# Interface substitutions in a lysozyme minibinder

The target was a lysozyme, an enzyme that cleaves bacterial cell-wall peptidoglycan. Its site comprised several helical segments with neighboring strands and loops, and the binder was an 88-residue miniprotein.

Target sequence: MSKIIQILTYEEGYKDRPYIDTEGYPTVACGIVIGPKDASLVNYQFTVPKTVGDIWMQKMLDDKIQLMNTRPSIVAALKQCNPARADVLYSMAYQLGVDGLAAFKNTLVMISNGHFDGAAEGMLSSLWARQTPQRAKRLAQVMRSGTYDAYQGVI

Starting binder sequence: MSREGYRVEFRFFGDDGRAYADLEANEPLTDDDLAELAADFAEILENQDEAERILRRIARKFGDKIRSIRIRFGRRSVTVRLPDLLRR

Co-folded model of the target and the binder:
Amino acid sequence: MSKIIQILTYEEGYKDRPYIDTEGYPTVACGIVIGPKDASLVNYQFTVPKTVGDIWMQKMLDDKIQLMNTRPSIVAALKQCNPARADVLYSMAYQLGVDGLAAFKNTLVMISNGHFDGAAEGMLSSLWARQTPQRAKRLAQVMRSGTYDAYQGVI
Amino acid sequence: MSREGYRVEFRFFGDDGRAYADLEANEPLTDDDLAELAADFAEILENQDEAERILRRIARKFGDKIRSIRIRFGRRSVTVRLPDLLRR
């Protein structure tokens, strides 16, 4: 019942050819950085069909999940999550890295105690929420509700 | 007389040292100021979900000395103007 691939596809978008992202990085597929900041696109001329990009995303996600399972605070939070809430943590780890997710210390404790409204508030009080406010709002709604209602019609 | 703008960069480490904060100050910051700011930024990186509270604490302490803070985490950044934090 996990929808993590659909969520990441929606949030990252898909581009089959390299482009420069908003921070100046050459990027392809579902938000995968492929080179240094300010690189010239003339050096990145190739196509990644979506079926290949989806496999690439799944592999990157599998690696993140493996690392998440080594972090006691994340494991404790995951134990209290239904599939929708677990997908919030997977999406954050994909975007921020596992160390980035682990820095939400009070949020992870609240999740592990079933205090999902407080966890959602903690998510929104972060630098992450300032950097990507609409993504943070959607994922906080999923954390609060335990449903995919914030993604209805788009995943 | 005008005073020069001052820029201060803090580098922060998780396992590989990939976070930065850039400050623009109205005046030179003392060694005590720099130590306090370094501790505050380190606290944000270790406690992302406390970032708003810690930023407001910085604004209360340094709002007359520091104009803005640009915080870069990985390849993403955000700029916060200290007067905006004090309005809340």

Initially, binder residues 46–52 lay against target A103–T107 and S125–R130, while strands 3 and 4 of the binder formed a hairpin reaching target Q131, D21 and V33. All structures, and all judgments of whether binding rose, fell or held, were computed rather than measured. Each variant was compared with the parent, the best design up to that point.

## The 46–52 segment and adjoining hairpin

The first variant was Q48N+S77A. Binder Q48 packed against target A103, F104 and L127, hydrogen-bonding to the A103 and L127 backbones, whereas S77 only grazed the target. The pair was predicted to be beneficial and became the parent. N48 kept the packing and added hydrogen bonds to the target backbone at L127 and W128, although binder E46 lost its salt bridge to target K105. The shorter amide probably fitted this backbone better, but its effect was not isolated.

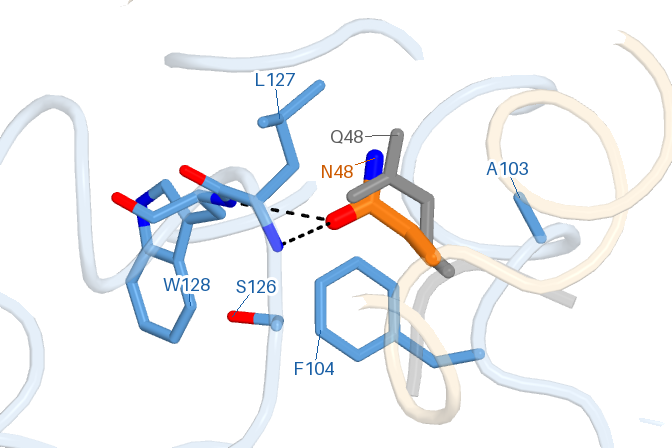
Q48N beside target A103, F104, L127 and W128, with the old side chain gray, the new one orange and target residues blue. The close-ups each come from a single predicted structure, whose polar contacts are dashed; the text follows the consensus of the predictions, so the two can differ.

N47H+N48G+V80I replaced that asparagine, its peripheral neighbor N47, and V80, which rested against target R130. The combination was predicted to be strongly deleterious. No reliable binding pose emerged, possibly because glycine removed the amide contacts and loosened the loop.

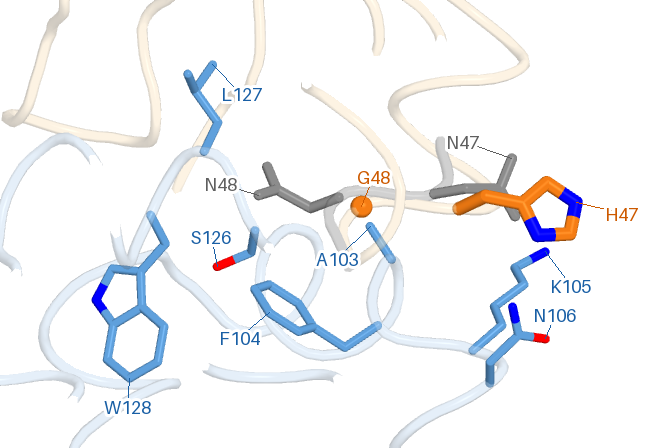
N48G and N47H near target A103–N106 and S126–W128.

N47F+E52R+R75Y+V78Y altered N47 again, along with the salt-bridge partners of target R130 (E52) and D21 (R75) and a valine lying against target L127, R130 and Q131. It was predicted to be very harmful, and the complex could not be modelled confidently. Losing the salt bridges and placing arginine beside target R130 were plausible causes.

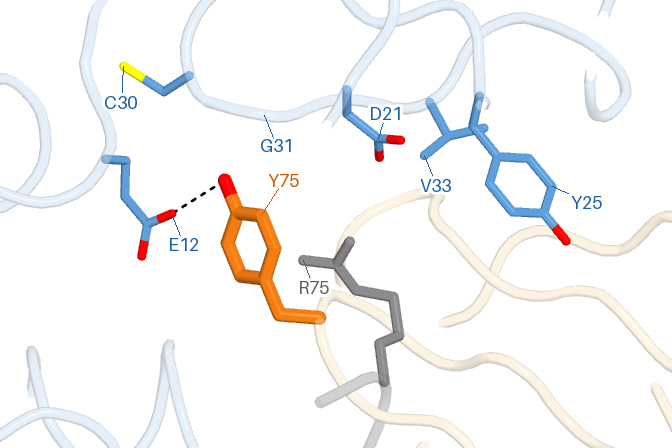
R75Y among target E12, D21, Y25, G31 and V33.

In E52D+I69V, the acid facing target S125 and R130 was shortened, as was I69, which had no stable target contact. The change was predicted to be neutral, and the parent was retained. D52 preserved the backbone hydrogen bond and salt bridge, suggesting that either acid could serve.

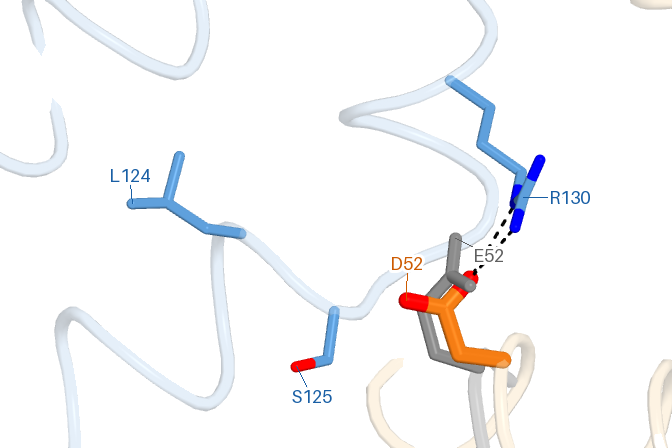
E52D beside target L124, S125 and R130.

## The surface around target L127 and Q131

L45F+N48Q+V78A restored the original glutamine, enlarged a helix 1 residue that skimmed target A103, and trimmed the strand 4 valine touching target L127. This variant was predicted to be deleterious. F45 reached target L127, but Q48 and A78 lost their predecessors' contacts with it, a loss that the added ring apparently did not offset.

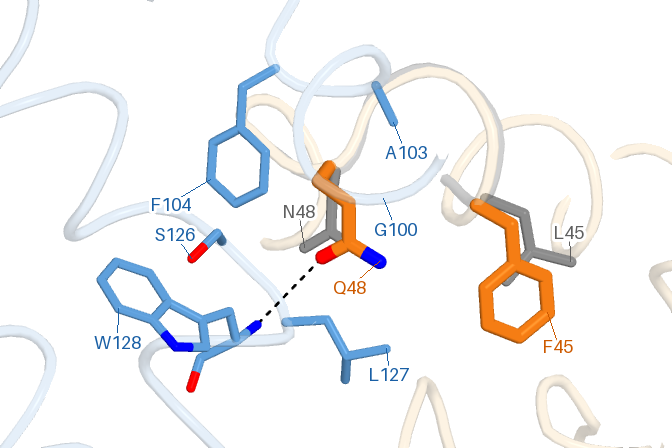
N48Q and L45F near target A103, F104, L127 and W128.

E46R+V78A combined the same truncation with a charge reversal in helix 1, where E46 lightly touched target A103 and K105. The pair was predicted to be markedly harmful. R46 remained peripheral and A78 again lost target L127, although binder I71 gained a backbone hydrogen bond to target Q131. Reduced packing and positive charge near target K105 may both have contributed.

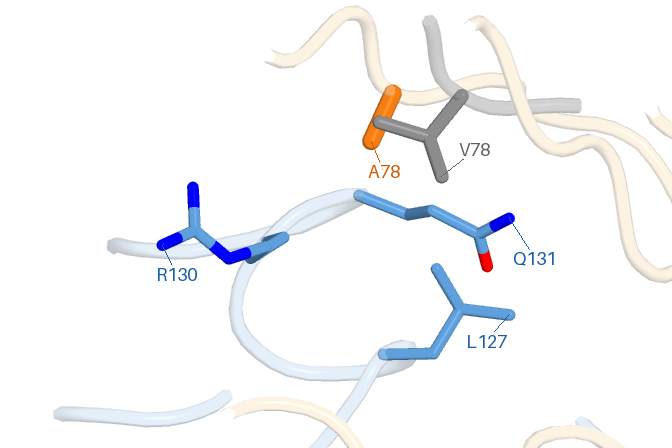
V78A facing target L127, R130 and Q131.

N48S+R72E+F73H+V80E changed the loop asparagine and three hairpin residues: R72 paired with target E23, F73 contacted target L96, G100 and L127, and V80 met target R130. The set was predicted to be highly deleterious. S48 kept its main-chain hydrogen bonds but lacked those of the amide, E72 disengaged, and H73 made only glancing contact. These losses seemingly outweighed a new salt bridge from E80 to target R130.

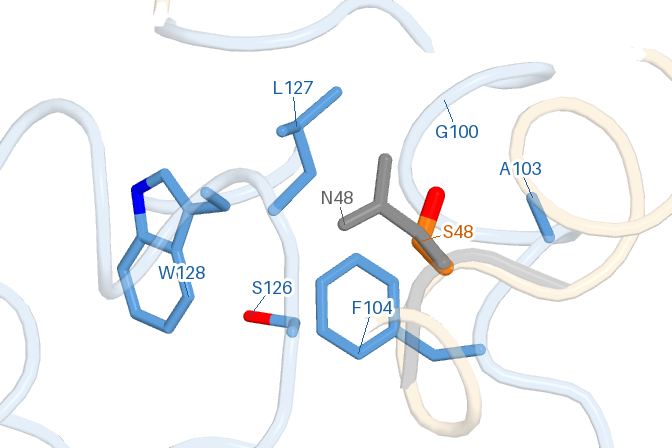
N48S beside target A103, F104, L127 and W128.

F73A+V78I+L85M removed that phenyl ring, enlarged the valine beside target L127, and replaced a helix 3 leucine that scarcely reached target R130. Together these were predicted to be very harmful. I78 retained the valine's contacts and M85 leaned against target R130, but binder V80 lost its packing and A73 made no stable contact. Leaving position 73 without a partner was one likely cost.

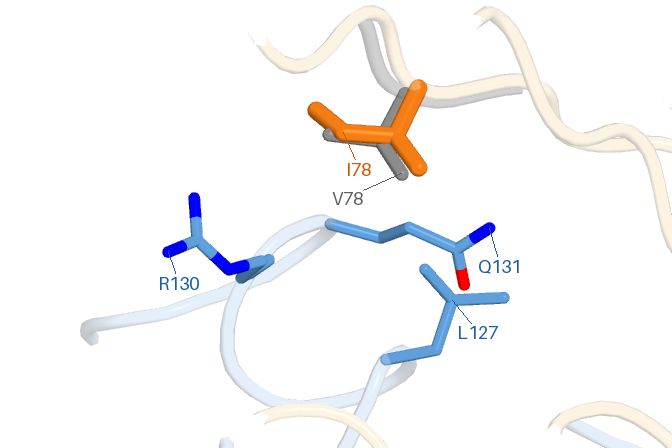
V78I facing target L127, R130 and Q131.

## Charged contacts flanking the site

E24T+E52D+G63V+V80I changed two neighbors of target R130, E52 and V80, and two residues away from the interface. Predicted to be beneficial, it became the parent. D52 kept the salt bridge, I80 touched the target only lightly, T24 and V63 remained uninvolved, and binder R56 approached the like-charged target R130. The contacts did not explain the gain.

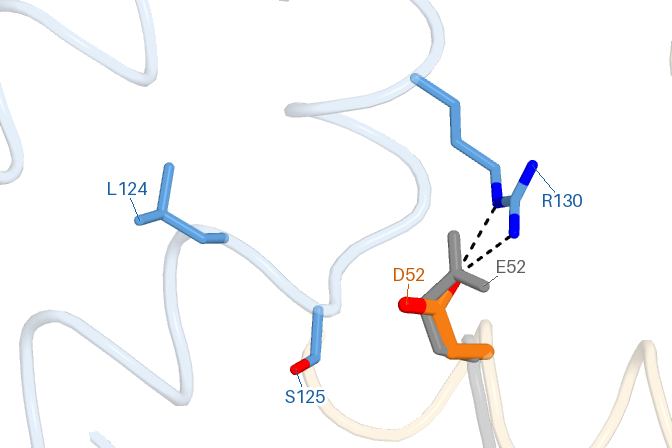
E52D with target L124, S125 and R130.

L55P+R70F+R72F+R75L replaced a helix 2 leucine resting on target R130 and three hairpin arginines. R70 paired with target E23, R72 lay near target K37, and R75 engaged target D21, G31 and V33. The variant was predicted to be severely deleterious and yielded no dependable pose. Proline may have disrupted the helix, and the hydrophobic replacements could not pair with the target's acids.

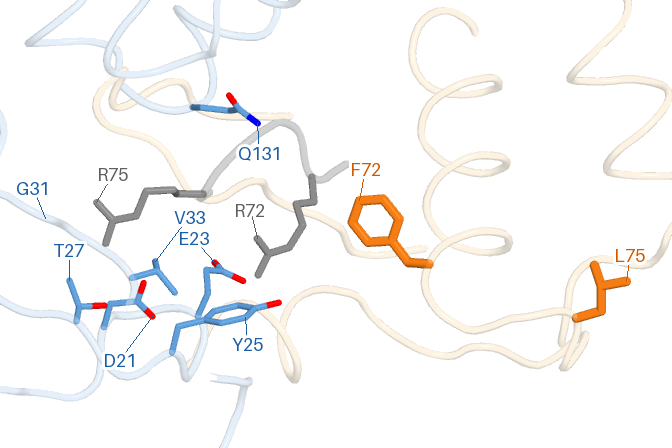
R75L and R72F, superimposed on the parent's pose, near target D21, E23, G31 and V33.

In R7G+T30S+E46R, only E46 had a steady target contact, a backbone hydrogen bond to target K105. The substitutions were predicted to be strongly harmful, leaving the binder's placement uncertain. Charge repulsion or destabilization of strand 1 by glycine could have been responsible.

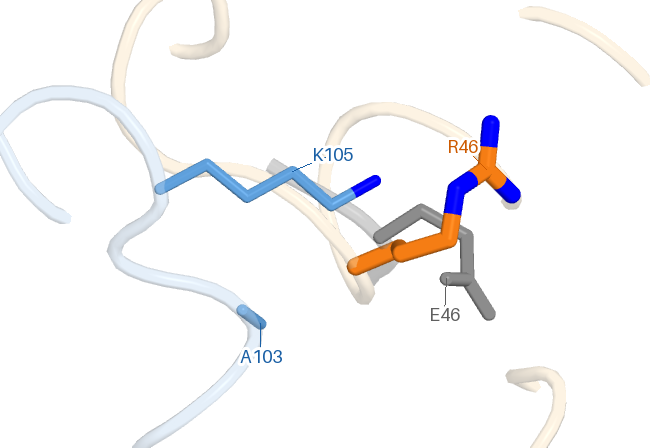
E46R, overlaid on the parent's pose, beside target A103 and K105.

E46R+V78A was then applied to this parent, in which E46 bonded to target K105 and V78 contacted target R130 and Q131. It was again predicted to be highly deleterious. R46 lost the hydrogen bond, A78 lost target R130, and binder N48 lost its main-chain bond to target L127. Contacts gained elsewhere apparently did not compensate.

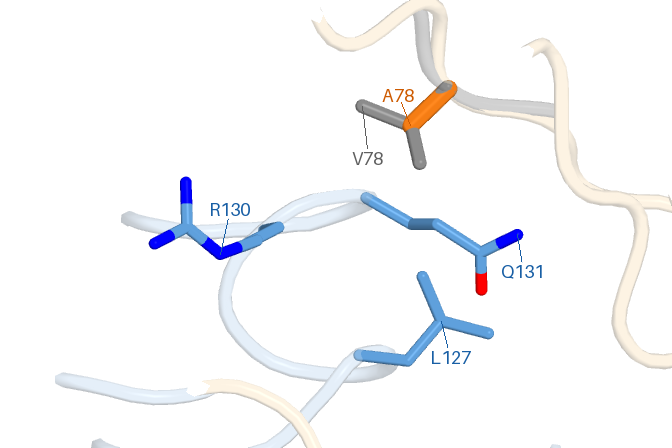
V78A with target L127, R130 and Q131.

## Strand 3 and helix 2 opposite target S125–Q131

F10G+N26R+F73T changed two noncontacting residues and the phenylalanine lying against target G100 and L127. The combination was predicted to be helpful and was carried forward. T73 hydrogen-bonded to target Q131, as did the backbone of binder I71. Unlike alanine or histidine, threonine may have exchanged the ring's packing for a useful polar contact, although the accompanying substitutions could also have mattered.

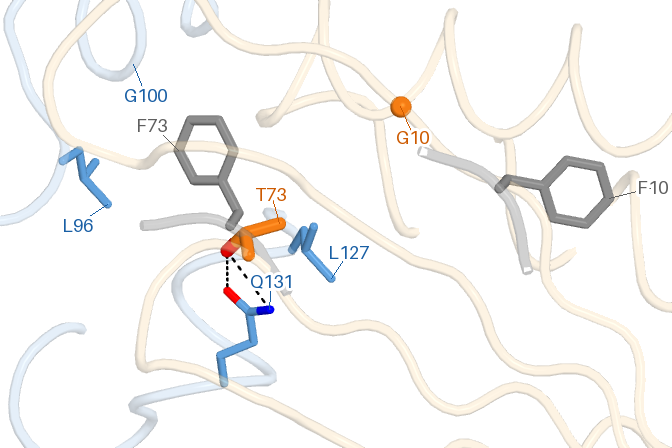
F73T and F10G, shown with target L96, G100, L127 and Q131.

D52L+A77L placed leucines at the acid paired with target R130 and at an alanine bordering target Q131. This was predicted to be very harmful. L52 retained the contacts with target S125 but lacked the salt bridge, L77 made no stable contact, and binder E46, N48 and L55 lost interactions. Removal of the negative charge was a likely cause.

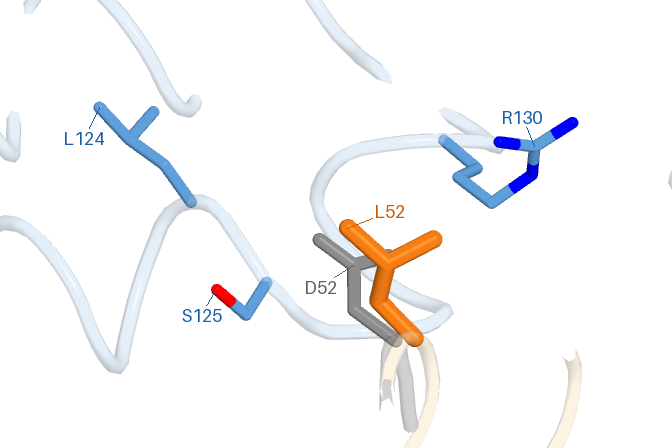
D52L beside target L124, S125 and R130.

D16A+D52E lengthened that acid and replaced a loop aspartate that brushed target L96. The pair was predicted to be harmless but offered no advantage, so the parent stood. A16 contacted target D99, and E52 maintained the salt bridge to target R130, again suggesting that charge mattered more than length.

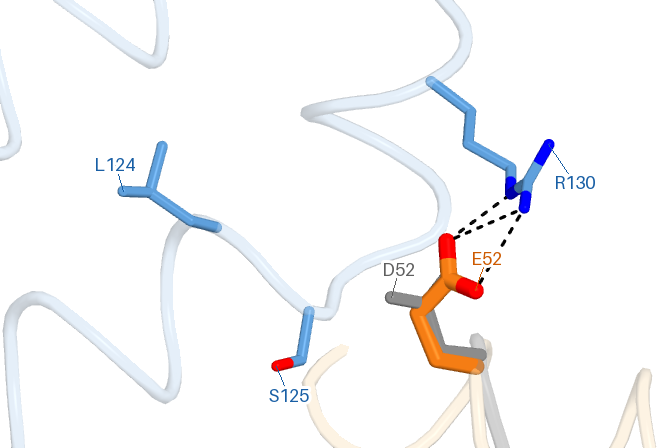
D52E beside target L124, S125 and R130.

## The resulting interface

The best design was F10G+E24T+N26R+Q48N+E52D+G63V+F73T+S77A+V80I. Its interface was modelled with confidence, and the accumulated substitutions were predicted to be strongly beneficial relative to the start.

Final binder sequence: MSREGYRVEGRFFGDDGRAYADLTAREPLTDDDLAELAADFAEILENNDEADRILRRIARKFVDKIRSIRIRTGRRAVTIRLPDLLRR

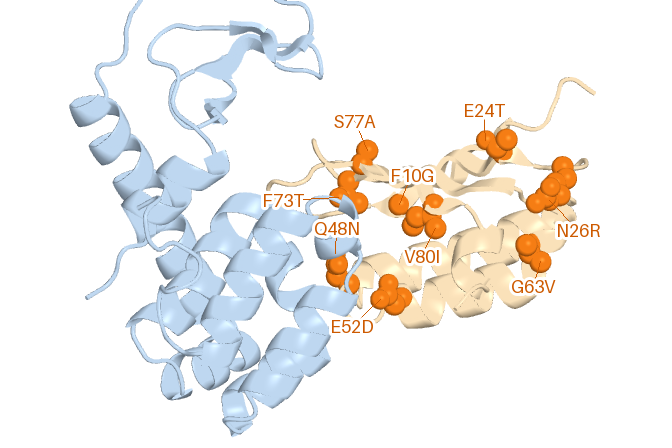
The final complex, with the target pale blue, the binder pale orange and side chains differing from the start as orange spheres.

The predictions favored asparagine at binder position 48, bonding to the target backbone at A103, L127 and W128, beside the unvaried D49, which engaged target N106 and T107. They favored either acid at position 52, opposite target R130. In the hairpin, the preferred design placed a small hydrogen-bonding threonine at 73 by target Q131, arginine at 75 by target D21, and valine at 78 against target R130 and Q131.

Disfavored variants carried arginine at 46, glycine or serine at 48, a nonacidic residue at 52, proline in helix 2, alanine or histidine at 73, an uncharged residue at 75, or alanine at 78. Because every variant combined substitutions, these positional preferences remained inferences.